A lysine, one residue from the end of the chain, marked the edge of this site on a PaaI family thioesterase from the Bacteroidota/Chlorobiota group. The binder was a 94-residue helical miniprotein. All structures and binding effects here were inferred by computation, not observed.

Target: MHNSIKILEQESEELSATLSRDVQYPPNCFQAMNGTFLQYESRSSLTASFPVSRETLNPMQKMQGGFIAAAFDNTFGPLSYLAARGLCVTLDLHTQFVRAIDVGDELTIVAKVASRGPNTMYLTGEARNKKGKLIAACSANILVVKP

Starting binder: SVREEVLRLLKRVLELLRELAEGIDPAVLAELVQEASALVRAVQAYLGDDYSEPYSEMFGYIAAGLATSNEDEQREAFAKAAVYAEKAIEELES

Predicted starting complex, target first:
């Protein structure tokens, strides 16, 4: 297990205690996409990977854009909760698709907190295939839920 | 100007929040999400990361209203957000 993943686990546990409720780690939606957390820079960036499975293919036999966007959101969610030390809602999710990705490949997402206000957060991310080629880019505006 | 854009968006968001405080209409809610997203960007451009309490309270209550499926809780949160949107407008116009 990567040492930064232990930090991710510790901070997730802290968050659950702070909120006085179960914050599922990893979330059901992350698990549904067979996600794997690869690297975490405390409250600033999160890297996750998602296999490209047959269930996500469009008629052209490429991973559907909607599933690529969901992979971004499944990476942005945990990062936002940890960075905010609280619950968040996503206001928008803007995804630009650059290159198709085939079944059997791995979609690796690096998400970053690009800027932050008192109750707001702007996240950016890039998705790359196993060869490191850019598949998509994404950004999101996040609001922090008032406790 | 960026200030004029912030003011325009605050007034639009206030209208939508007041409407939602009276009843949750999905179309109005979708429009609120769009306009709030634009407002966040405009506030960041004009005021940066250190915007005043009316803005932070407004955004927090918008988020609270979006985070629940209970309509009474939604209406209450959006009503509170509207109060702070009014204060933000007053502050910006002064």

Each trial was compared with the template, the best design up to that point.

## Trial 1: Y51M, E57R, G60H

The binder's Y51 lay against the target's P118 and hydrogen-bonded to N119 and T120. Its E57 formed a salt bridge with target K146, and G60 bonded to that lysine backbone to backbone. With all three swapped, the target was predicted to find the binder a looser partner. No reliable pose emerged. Losing the tyrosine hydroxyl, reversing a charge or crowding the backbone could each have contributed.

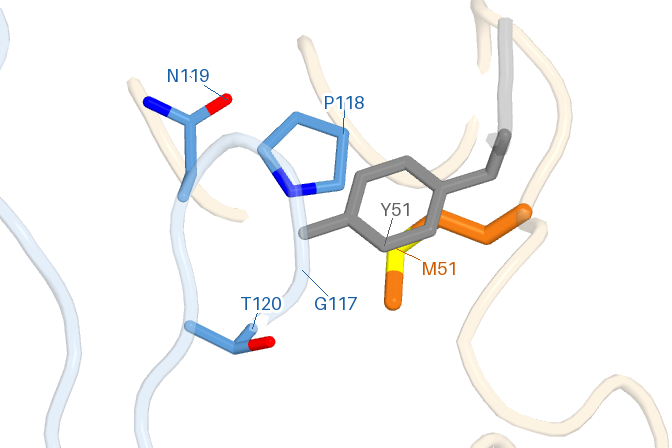
Y51M beside target P118, N119 and T120, with the old side chain gray, the new one orange and target residues blue. These views use one predicted model apiece and draw its polar contacts as dashes; the discussion ignores those that don't recur across predictions.

## Trial 2: V40L

V40, on the binder's second helix, rested on target T120. Judged against the template, leucine conferred diminished predicted binding. The complex could not be modelled with confidence, perhaps because there was little room for a longer side chain.

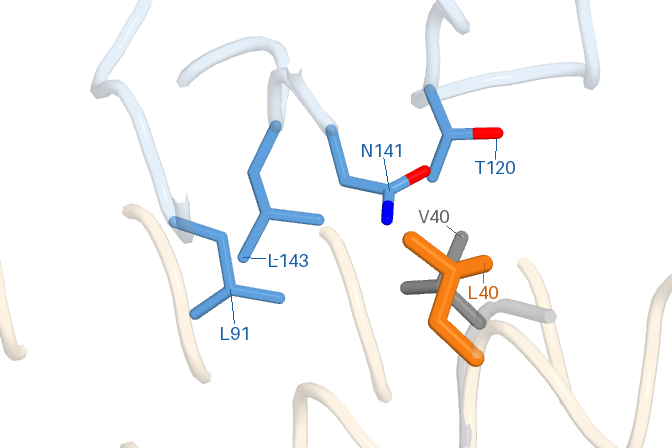
V40L near target L91, T120, N141 and L143.

## Trial 3: S37R, R41N, D49N

Binder S37 hydrogen-bonded to target D92, R41 grazed D92 and N141, and D49 brushed the R116–P118 turn. With these swaps present, the modelled grip stayed about the same, and the template stood. R37 made a salt bridge with D92 and N49 bonded to the R116 backbone, apparently for no net gain.

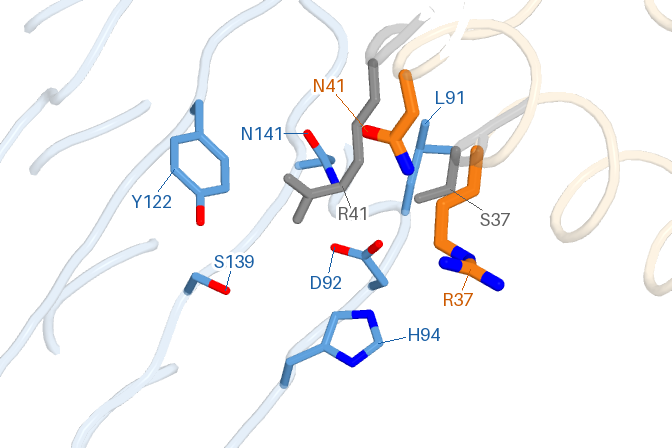
S37R and R41N near target L91, D92 and N141.

## Trial 4: Q44R, Y51I

Binder Q44 hydrogen-bonded to target T120, as did Y51 from the following loop. The predicted effect of the pair was strongly favorable, and this became the template. R44 lay against target Y122 and bonded to N141, while I51 kept only the packing on P118. Arginine's reach plausibly helped, though neither swap was tested alone.

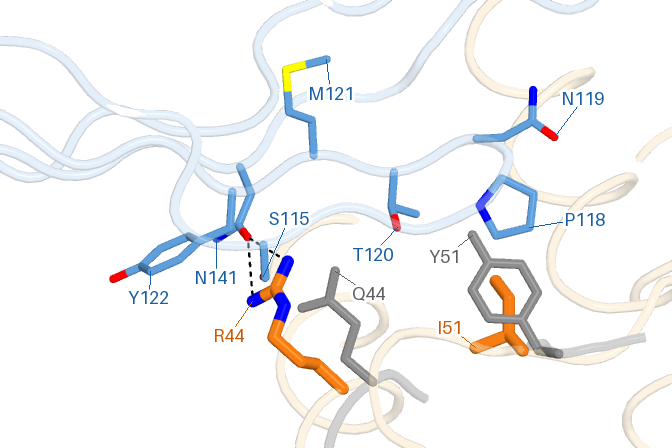
Q44R and Y51I near target P118, T120, Y122 and N141.

## Trial 5: V33W, R44F, F59K

Binder V33 touched target L91, R44 spanned Y122 and N141, and F59 on the third helix covered T120 and L143. These swaps badly undermined the computed interaction. No credible pose remained. Possible causes included added bulk, the lost bond to N141 and a charge forced against leucine.

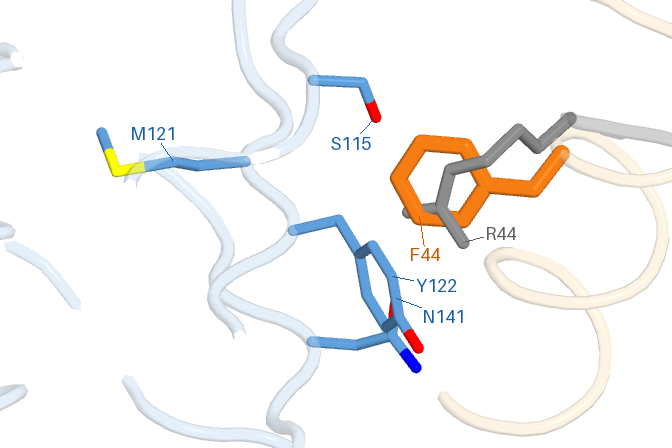
R44F, laid onto the earlier design's pose, near target Y122 and N141.

## Trial 6: L17S, D49E, I51Y

Binder L17 had no steady target contact, D49 leaned on target R116, and I51 on P118. The variant was a stronger predicted hit and replaced the template. E49 hydrogen-bonded to S115 and the R116 backbone, the restored Y51 regained T120, and S17 stayed off the interface. Better polar anchoring of the loop was a likely explanation.

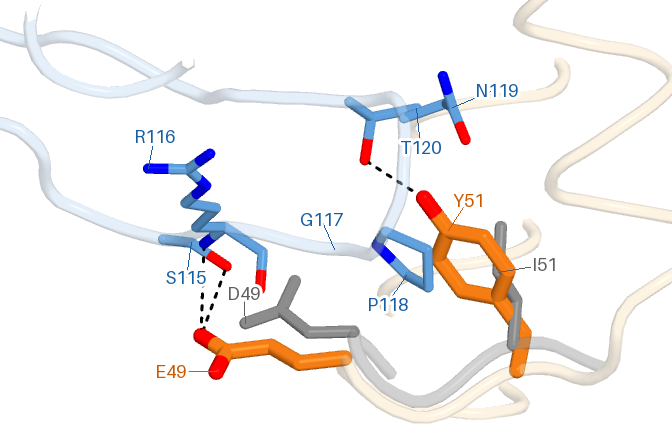
D49E and I51Y along target S115 through T120.

## Trial 7: F59L

The binder's F59 ring sat on target T120 and L143. With leucine there, the target was expected to find a much looser partner. L59 only skimmed those residues, and the neighboring G60–K146 bond and I62–L143 packing disappeared. The ring probably seated this stretch of helix.

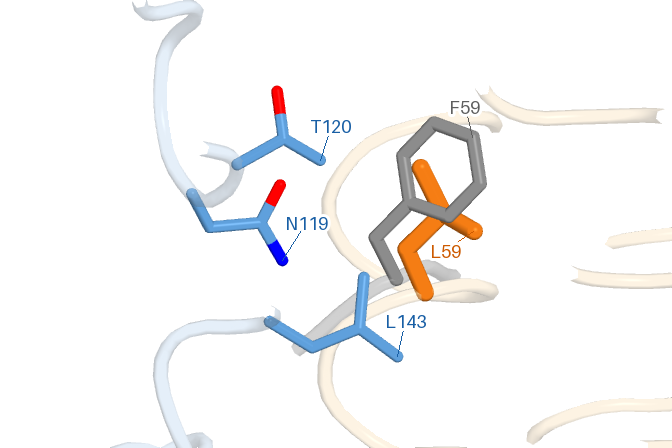
F59L near target N119, T120 and L143.

## Trial 8: V40F, E57M

Binder V40 again touched target T120, and E57 paired with K146. Relative to the template, the swaps sharply diminished predicted binding. F40 spread onto M121, Y122 and N141, but M57 could not keep the salt bridge, and binder Y61 also left K146. Wider contact seemingly failed to repay those losses, or itself crowded the interface.

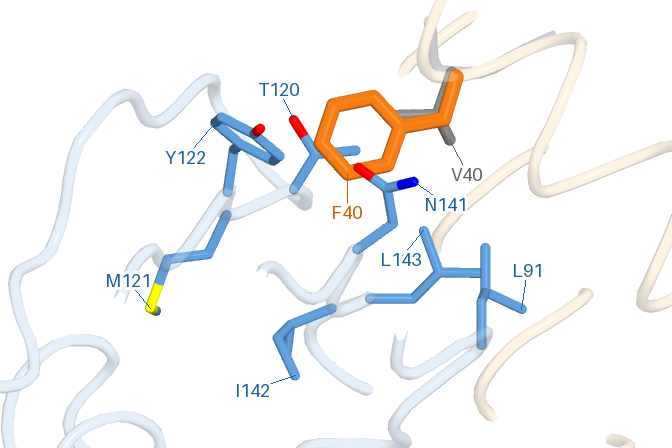
V40F near target T120, M121, Y122 and N141.

## Trial 9: A63G

The methyl group of binder A63 met target L143 and V145. With glycine in its place, the hold was predicted to tighten, and the swap entered the template. G63 made only glancing contact, which did not explain the gain. The helix may have settled more comfortably against the strand.

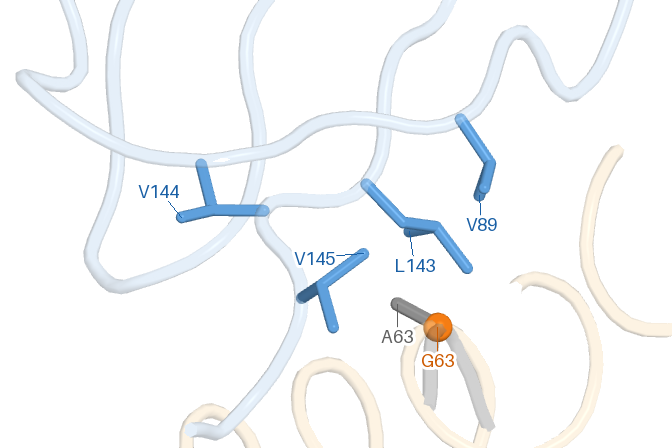
A63G facing target V89, L143 and V145.

## Trial 10: S37K, R41K

Binder S37 touched target L91 and bonded to D92, while R41 just reached N141. The computed effect of the lysines was strongly unfavorable. K37 met D92 without a hydrogen bond or salt bridge, and binder A36 lost L91. Since arginine at 37 had been tolerated in another combination, geometry seemed likelier than charge to be at fault.

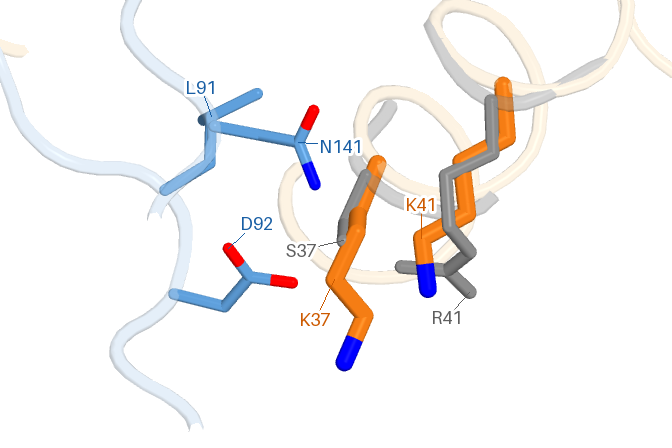
S37K and R41K near target L91, D92 and N141.

## Trial 11: A36L, Y51K, G60A

Binder A36 rested on target L91, Y51 bonded to P118 and T120, and G60 to K146. The swaps severely weakened the modelled interaction. L36 kept L91, but K51 found no steady partner and A60 lost the backbone bond. Even a methyl at 60 may have obstructed close approach, though the losses at 51 could also account for the result.

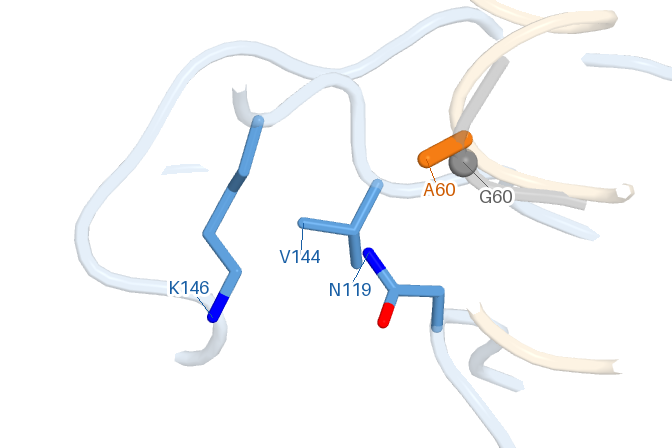
G60A near target N119, V144 and K146.

## Trial 12: V40F, R44Q, F59W

Binder V40 contacted target T120 and N141, R44 held Y122 and N141, and F59 covered T120 and L143. This variant was a far weaker predicted hit. Both new rings made contact, but Q44 turned to S115, and binder E49 lost its bond there. Crowding or arginine's removal could have been responsible.

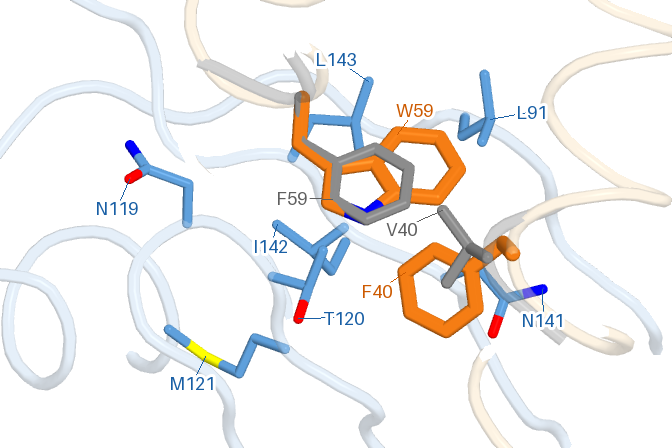
V40F and F59W near target L91, T120, N141 and L143.

## Trial 13: A36L, R44E, Y61M

Binder A36 touched target L91, R44 engaged Y122 and N141, and Y61 lay along K146. So altered, the binder was predicted to be a much looser partner. L36 and M61 kept their contacts, while E44 took over S115 from E49. Binder R41 moved onto Y122 and N141, apparently without compensating.

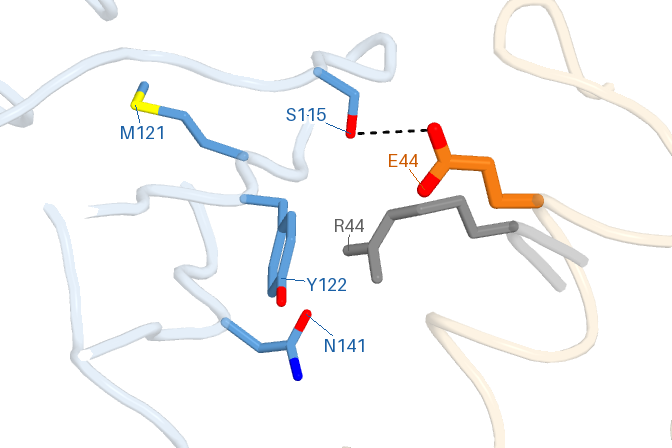
R44E near target S115, Y122 and N141.

## Trial 14: R44E, A67V

Binder R44 again began on target Y122 and N141, and A67 on V145. Against the template, these swaps greatly reduced expected binding. V67 retained V145, and E44 once more displaced E49 from S115. The repetition pointed to R44E, without isolating it.

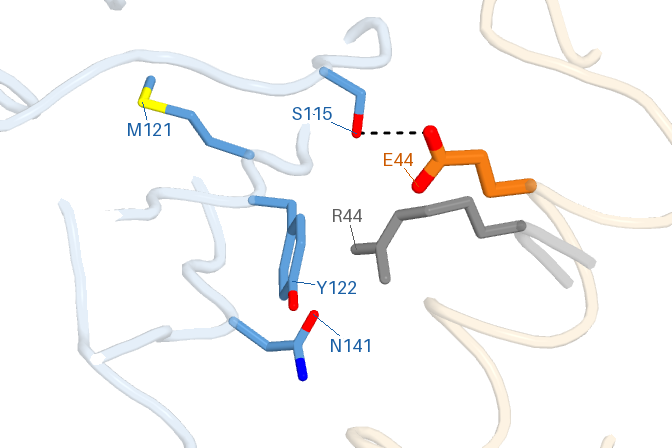
R44E beside target S115, M121, Y122 and N141.

## Trial 15: S37W, Y61E, G63L

Binder S37 met target L91 and D92, Y61 flanked K146, and G63 hovered over L143 and V145. With these swaps, the predicted hold loosened drastically. No trustworthy pose was found, plausibly because large side chains had replaced small ones facing the strands.

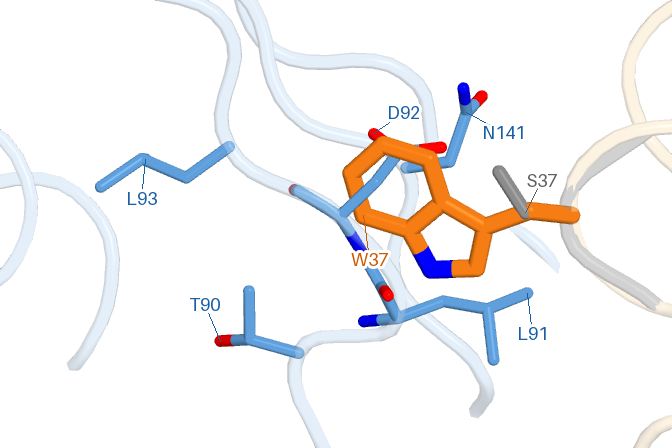
S37W, laid onto the earlier design's pose, near target L91, D92 and N141.

## What the target wanted

The best design came from trial 9. It carried L17S, Q44R, D49E and A63G, and was predicted to bind far better than the start.

Final binder: SVREEVLRLLKRVLELSRELAEGIDPAVLAELVQEASALVRAVRAYLGEDYSEPYSEMFGYIGAGLATSNEDEQREAFAKAAVYAEKAIEELES

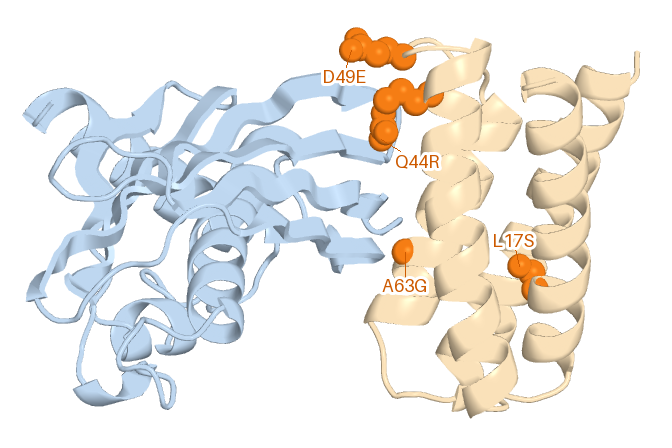
The final complex, with the target pale blue, the binder pale orange and side chains that differ from the start as orange spheres.

The predictions favored compact binder residues against the target's strands: V33 and A36 on L91, S37 bonding to D92, V40 on T120, and glycine at 63. F59 supplied a ring over T120 and L143, with I62, L66 and A67 extending the nonpolar contact.

Around that core, they favored R44 reaching target Y122 and N141, E49 bonding to S115, and Y51 engaging P118 and T120, although isoleucine at 51 had served in one improved design. Target K146 was held by the charge of E57, the backbone of G60 and the ring of Y61.

Single swaps argued against leucine at 40 or 59. Combined swaps cautioned, less conclusively, against replacing R44, removing the acid at 57 or enlarging either glycine.